Editing a minibinder against a glyoxalase-family protein

The target was a glyoxalase/fosfomycin resistance/dioxygenase domain-containing protein from Eubacteriales, possibly just one domain of it.

Target sequence: MKSIIPNISVENCRDALEFYKSVFGGEIKMVKTADNSDMFKGHEGKIMHSELHIAPNCIMYFTDLFGERAQHTNVQLVLELDSREQIEKVYAELSKEDAIIIFELQKTFWGAHHAVLKDKYAVTWGLNYTEMG

Starting binder, a helical protein of 73 residues: QTLRGLRREFKRLLAQLGLPEGQAFLERRYERFRARYAGGDPDSEEAISLFEAGMSTLLTVAVRAAEERRRRQ

Modelled complex:
Amino acid sequence: MKSIIPNISVENCRDALEFYKSVFGGEIKMVKTADNSDMFKGHEGKIMHSELHIAPNCIMYFTDLFGERAQHTNVQLVLELDSREQIEKVYAELSKEDAIIIFELQKTFWGAHHAVLKDKYAVTWGLNYTEMG
Amino acid sequence: QTLRGLRREFKRLLAQLGLPEGQAFLERRYERFRARYAGGDPDSEEAISLFEAGMSTLLTVAVRAAEERRRRQ
Repeated sequence: MKSIIPNISVENCRDALEFYKSVFGGEIKMVKTADNSDMFKGHEGKIMHSELHIAPNCIMYFTDLFGERAQHTNVQLVLELDSREQIEKVYAELSKEDAIIIFELQKTFWGAHHAVLKDKYAVTWGLNYTEMG
Repeated sequence: QTLRGLRREFKRLLAQLGLPEGQAFLERRYERFRARYAGGDPDSEEAISLFEAGMSTLLTVAVRAAEERRRRQ
């Protein structure tokens, strides 16, 4: 095993890619779209695969929805962030528009900063930053 | 499955970690969450799913923190 990479399916994936790049930084790579063939009828131009490379070991895949709606999943992504400034920025950006704040950004009793939210693309994020020392 | 039932279950799990601060912290998280969705059914599938996701995500980092505390003793 070399890595685990989340594959995230969202509505309006092209807009989501630009949004997540603005929030996390990094580079969008390997964007592959559905063509006009009968195989992809009704899905023309949808993203079949794309990658956001935030760091050498921080890669996410993004795709459009090819079904009727996003399904609820029992998987949450926990972001281990590097600084208080970073977790505050990421929380503020992910909280924009019609996001659902499950647990607000707050200092925990064990000395971390922590939040849980479902963003405007229906992705659930856990945000964590453990203060050093 | 009810929101109060989930709260009770997670309180038991936090108590098993030997983190007495965890119960009061969970109560504050629960009250804030419940208040944000108080205009609807607190036992709806959506409310239950969101709270469970939040608590599972919180619990895993709390367990890790408790483990580090024990190793430093």

The site lay mostly on the target's strands, where Ile100, Ile102, Phe103, His114 and Val116 offered surface for packing, and extended to a loop bearing Phe109 and Trp110. Polar residues such as Glu104, Gln106 and Asn128 lay alongside. The binder met this surface mainly with its second and third helices.

Every structure and binding outcome here was computed, not measured. Each candidate was made by editing the best design so far and was then compared with it.

Candidate 1. All told, the L19I+F25W+R29Y+E46L variant was predicted to bind far more weakly. Before the edits, binder Leu19 and Phe25 had rested against target Phe109, binder Arg29 had hydrogen-bonded to target Gln106 and nearby backbone, and binder Glu46 had only grazed target Ile100. Afterward, no reliable pose emerged. Larger rings at 25 and 29 may have crowded the interface, but no single edit could be blamed.

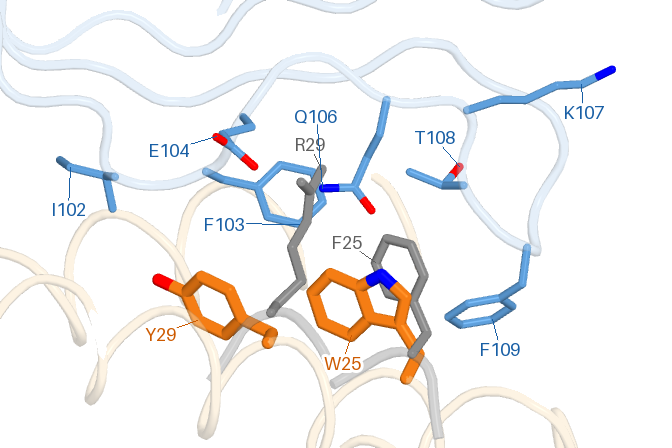
F25W and R29Y near target Phe103, Gln106 and Phe109, with old side chains gray, new ones orange and target residues blue. Each close-up shows one of several predicted models, with close polar atoms joined by dashes; the discussion ignores those that don't recur across predictions.

Candidate 2. Looking at L50V, the predicted verdict on binding was strongly unfavorable. Leu50, on the binder's third helix, had nestled against target Ile100, Ile102 and Lys118. With valine, the complex could not be modelled confidently. Valine is also hydrophobic, but it is shorter and less comfortable in a helix, so leucine's reach and shape probably mattered.

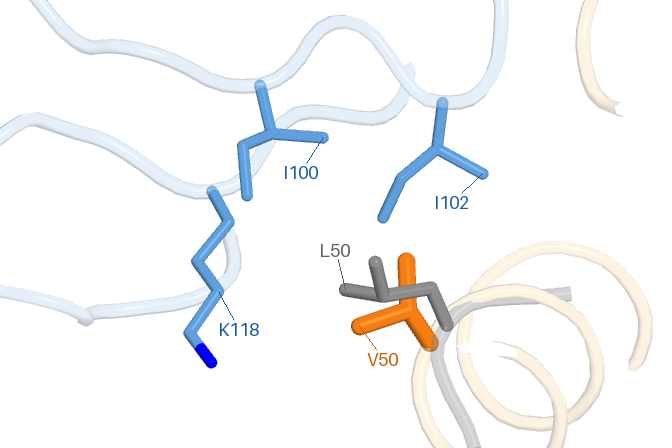
L50V beside target Ile100, Ile102 and Lys118.

Candidate 3. The predicted effect of G22Y+F25I+F51L+T57H on binding was very unfavorable. Binder Gly22 and Phe25 had lain near target Phe109, binder Phe51 against target Phe103, and binder Thr57 against target Val116. The edits removed aromatic rings in some places and put bulk where small residues had been in others. Either might have spoiled the fit, and there was no dependable pose to say which.

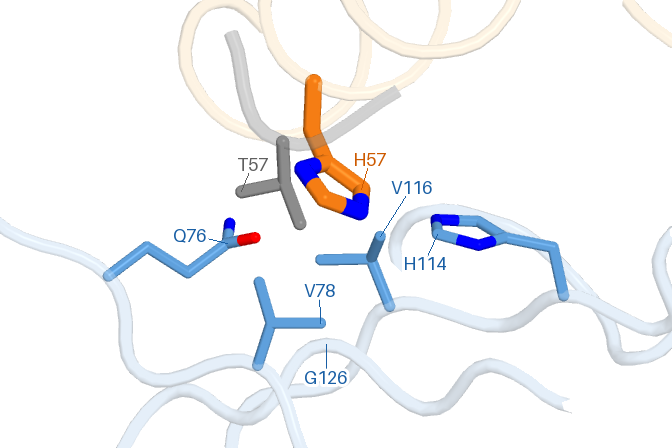
T57H among target Gln76, Val78, His114 and Val116.

Candidate 4. Against the target, L19M+Y37E made for an essentially unchanged binder in the prediction. In a binder loop, Met19 kept leucine's contact with target Phe109 and also reached Trp110. Binder Glu37 gave up the contact tyrosine had made with target Ile100. Either both changes mattered little or they offset each other, and the starting design stayed.

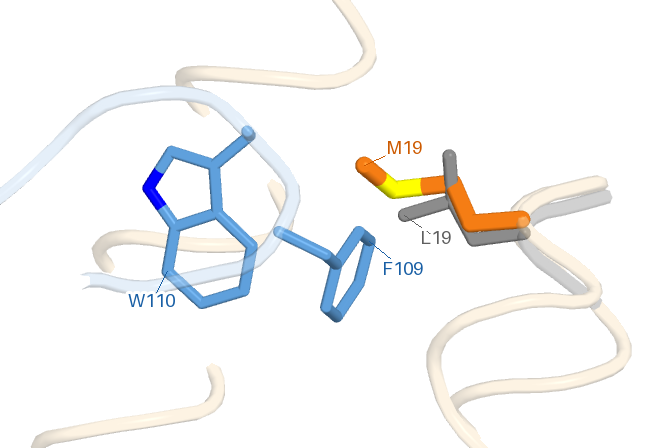
L19M beside target Phe109 and Trp110.

Candidate 5. Overall, the F25M+R32M+L50M+L58K variant was expected to bind much more weakly. It replaced binder Phe25 and Leu50, which had both supplied hydrophobic packing, and binder Arg32, which had formed a salt bridge with target Glu104. It also put a charge where binder Leu58 had met target Phe103, Trp110 and His114. Burying lysine is costly, but with no trustworthy pose that was only one possible explanation.

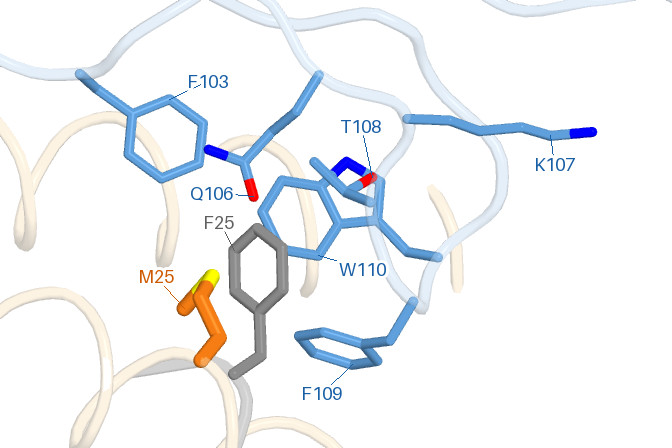
F25M near target Gln106, Thr108, Phe109 and Trp110.

Candidate 6. For L58T, the computed binding verdict was favorable, and this became the best design so far. On the binder's third helix, Thr58 lost leucine's contact with target Phe103, but stayed against Trp110 and His114 and formed a hydrogen bond to that histidine. Binder Val61 now touched His114 too, while binder Arg29 lost its bond to target Gln106. A small side chain with a hydroxyl apparently suited the partly polar histidine better than leucine had.

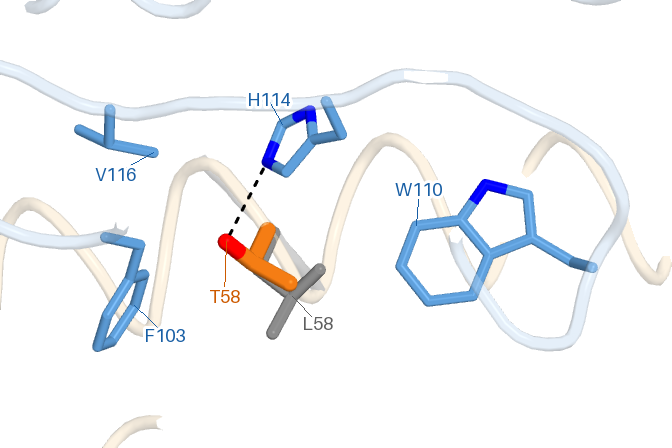
L58T beside target Phe103, Trp110, His114 and Val116.

Candidate 7. The effect of V61E on predicted binding was about nil. Like valine, binder Glu61 lay against target Trp110 and His114. It added a hydrogen bond to target Asn128, and binder Arg64 formed a salt bridge with target Glu80. However, Glu61 also brought its own negative charge close to Glu80, which may have cancelled those gains. The edit was not kept.

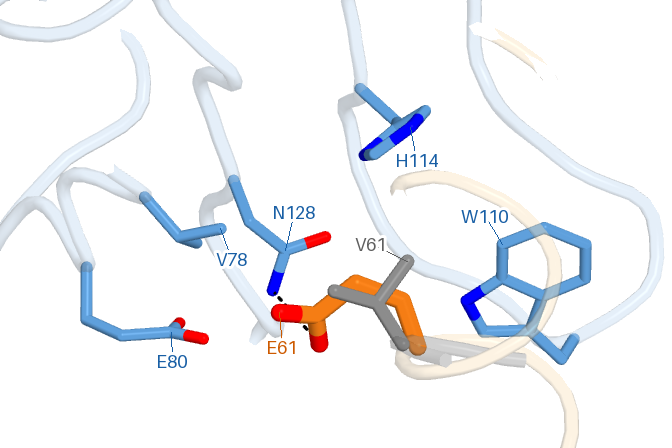
V61E among target Glu80, Trp110, His114 and Asn128.

Candidate 8. Against the target, L19V+L50S made for a far worse predicted binder. Binder Val19 still touched target Phe109, as leucine had. Binder Ser50, though, only brushed target Ile102 and no longer met Ile100 or Lys118. Together with L50V, this pointed to position 50 as the likelier cause, since a short polar side chain would leave that greasy patch poorly covered.

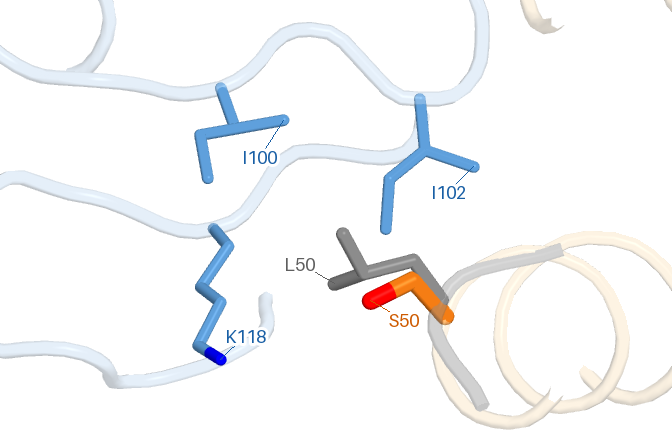
L50S beside target Ile100, Ile102 and Lys118.

Candidate 9. All told, the G54A+V61L variant was predicted to bind no differently. Binder Ala54 settled against target Ile102, Phe103 and Val116, which glycine had scarcely reached. Binder Leu61 kept target His114 and exchanged Trp110 for Val78 and Asn128. Meanwhile, binder Phe25 also lost touch with Trp110. Packing seemed to have been redistributed with no net benefit, and neither edit was retained.

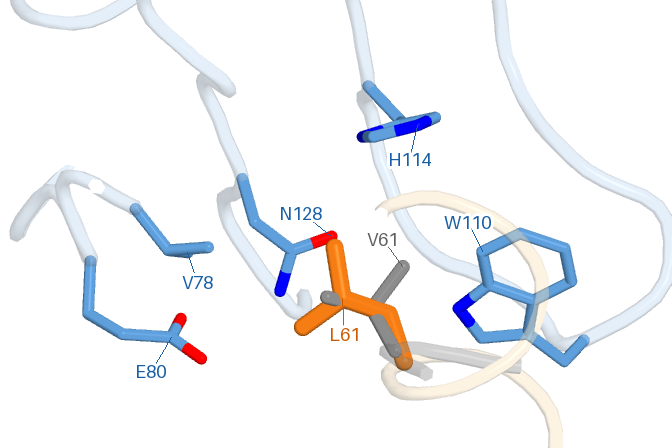
V61L among target Val78, Trp110, His114 and Asn128.

Candidate 10. Looking at R29A+F33Y+E45Q+A65F, the predicted verdict was unfavorable. Binder Ala29 still touched target Phe103 but lost arginine's hydrogen bond to the backbone of target His114. Binder Tyr33 and Phe65 kept their predecessors' partners, target Ile102 and Trp110 respectively, while binder Gln45 lost a faint contact with target His72. Alanine may have covered Phe103 too thinly, though the edits could not be separated.

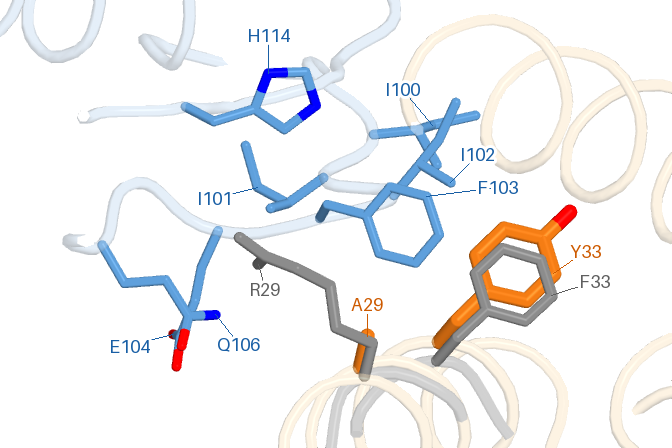
R29A and F33Y near target Ile102, Phe103 and His114.

Candidate 11. The predicted effect of R29L+T57V on binding was favorable, and both edits entered the best design so far. On the binder's second helix, Leu29 lay against target Phe103 without arginine's backbone hydrogen bond. Binder Val57 kept threonine's contact with target Val116 and added Gln76. Both edits put hydrophobic side chains against hydrophobic partners, a plausible benefit, although this candidate could not apportion the credit.

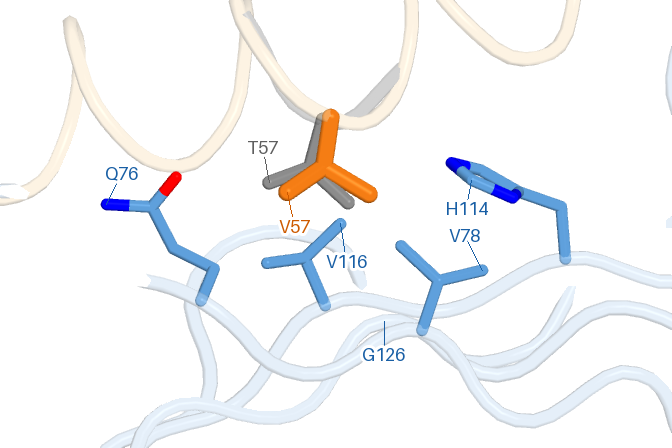
T57V among target Gln76, Val78 and Val116.

Candidate 12. Against the target, V57T made for about the same predicted binder. Restoring binder Thr57 dropped the contact with target Gln76 and preserved the one with Val116. Valine and threonine have similar shapes, and either seemed to serve. Because this variant still carried Leu29, it suggested that R29L had supplied most of the preceding gain. The design kept Val57.

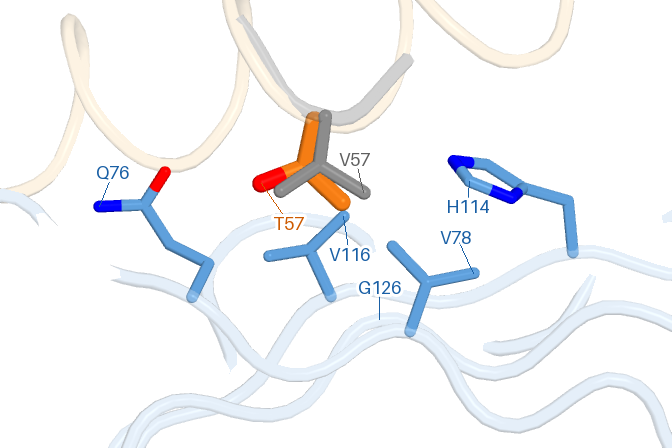
V57T among target Gln76, Val78 and Val116.

Candidate 13. On balance, the R32Q variant was expected to bind about as strongly. Binder Arg32 had leaned on target Glu104 and formed a salt bridge with it, whereas glutamine hydrogen-bonded to target Gln106. One polar contact apparently stood in for another, so the salt bridge looked dispensable. Arginine stayed.

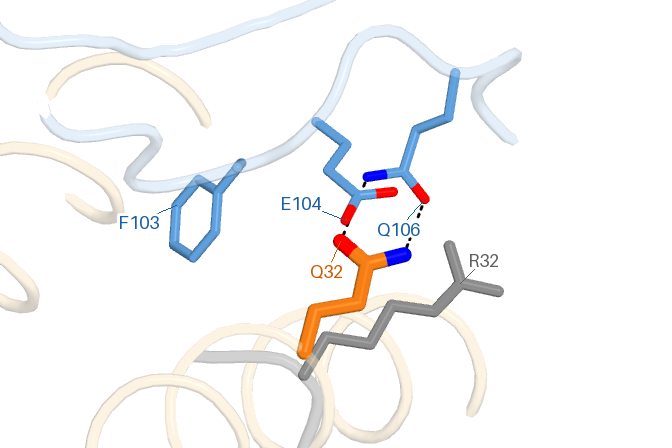
R32Q near target Phe103, Glu104 and Gln106.

Candidate 14. For E21R+R28M+F33I+V57I, the computed binding verdict was strongly unfavorable. Binder Arg21 remained against target Phe109, and binder Met28 traded a hydrogen bond to target Gln106 for contact with Phe103. Binder Ile57 extended to target Gly126, but binder Ile33 lost phenylalanine's hold on target Ile102. Binder Phe51 and Met55 also came away from target Phe103. Losing the ring at 33 or adding bulk at 57 may have shifted the helices, though neither was tested alone.

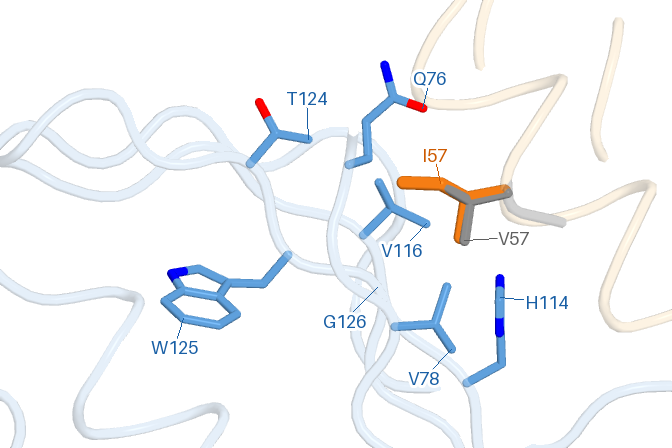
V57I among target Gln76, Val78, Val116 and Gly126.

Candidate 15. The effect of L19F+L29K on predicted binding was unfavorable. Binder Phe19 added target Trp110 to its contact with Phe109. Binder Lys29 still touched target Phe103 and gained a salt bridge to Glu104, along with hydrogen bonds to its backbone and to Gln106. Elsewhere, binder Met55 left Phe103 and binder Val61 left Trp110. The new polar bonds may not have repaid the cost of a charge beside Phe103, but Phe19 could also have been responsible.

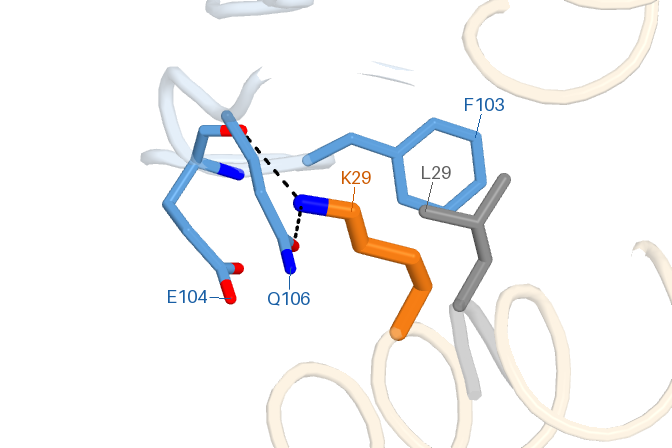
L29K beside target Phe103, Glu104 and Gln106.

Candidate 16. Against the target, L29I left predicted binding much the same. Binder Ile29 rested on target Phe103 just as leucine had, and binder Thr58 picked up contacts with target Phe103 and Trp110. This fitted the idea that position 29 called for a medium-sized hydrophobic side chain, with some freedom in its branching. Leucine remained.

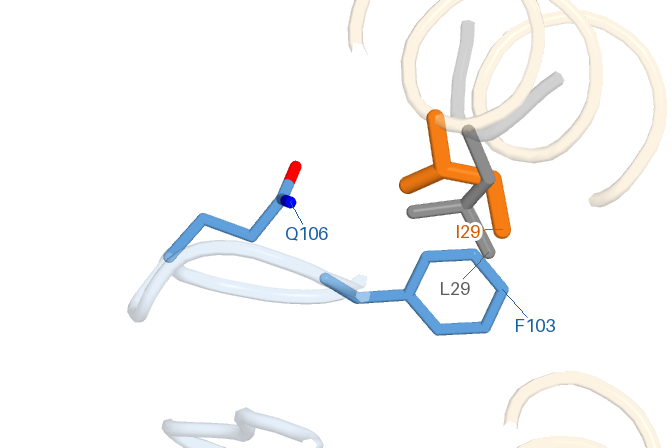
L29I beside target Phe103 and Gln106.

Candidate 17. All told, the R36Q variant was predicted to bind no differently. Binder Gln36 preserved arginine's hydrogen bond to the backbone of target Ile101, while losing the packing against that residue and a salt bridge to target Glu104. Once again, a charge pair with Glu104 seemed to add little. The edit was not carried forward.

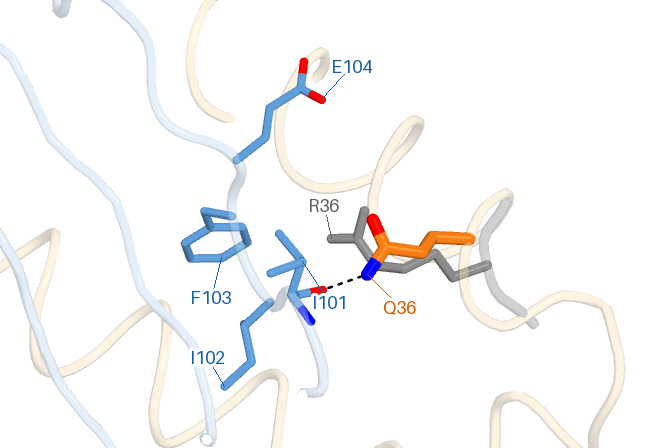
R36Q near target Ile101 and Glu104.

Candidate 18. Looking at L14Y+F25Y+S49A+V61E, the predicted verdict was favorable, and all the edits were kept. From the binder's first helix, Tyr14 reached target Phe109, where leucine had made no lasting contact. Binder Tyr25 retained phenylalanine's contacts with target Gln106, Thr108, Phe109 and Trp110, and binder Ala49 settled on target His72, which serine had only skimmed. Binder Glu61 again hydrogen-bonded to target Asn128 while sitting near the like charge of Glu80. V61E alone had been neutral in an earlier design, so the new packing was a plausible source of the gain, but no edit could be singled out.

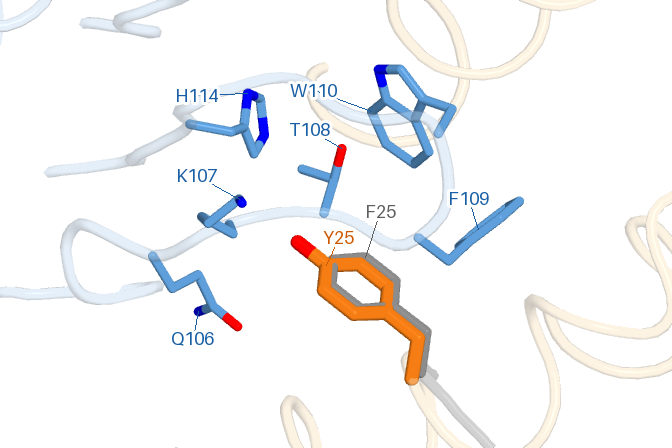
F25Y beside target Gln106, Thr108, Phe109 and Trp110.

That candidate was the best overall, carrying L14Y+F25Y+R29L+S49A+T57V+L58T+V61E. Its interface was modelled with confidence, and it was predicted to bind far better than the starting design.

Final sequence: QTLRGLRREFKRLYAQLGLPEGQAYLERLYERFRARYAGGDPDSEEAIALFEAGMSVTLTEAVRAAEERRRRQ

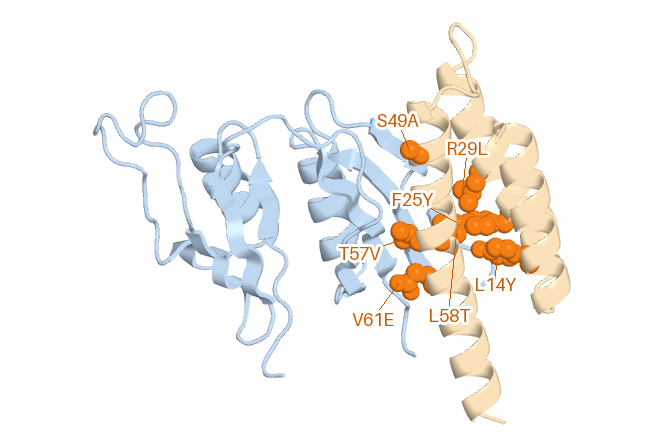
The whole final complex, with the target pale blue, the binder pale orange and the side chains that differ from the start as orange spheres.

So what did this target want from a binder? The predictions favored well-fitted hydrophobic cover on its strands, with leucine at binder position 50 against target Ile100 and Ile102, and leucine or isoleucine at binder position 29 against target Phe103. Beside target His114, they favored a small hydrogen-bonding threonine at binder position 58. At binder position 57, valine or threonine served against target Val116.

The best design also held aromatic rings at binder positions 14 and 25 against the target's Phe109 loop, and at 33 and 51 against target Ile102 and Phe103, although their individual worth was never isolated. Binder positions 32 and 36 each accepted glutamine, and 61 accepted glutamate, with little predicted change.

Above all, the predictions argued against shortening binder Leu50. More tentatively, they disfavored a charged or tiny side chain at 29, larger ones at 57, and removal of the rings at 25, 33 or 51. Extra salt bridges and hydrogen bonds did not by themselves mean stronger predicted binding, which seemed to depend more on matching each side chain's size and polarity to the surface beneath it.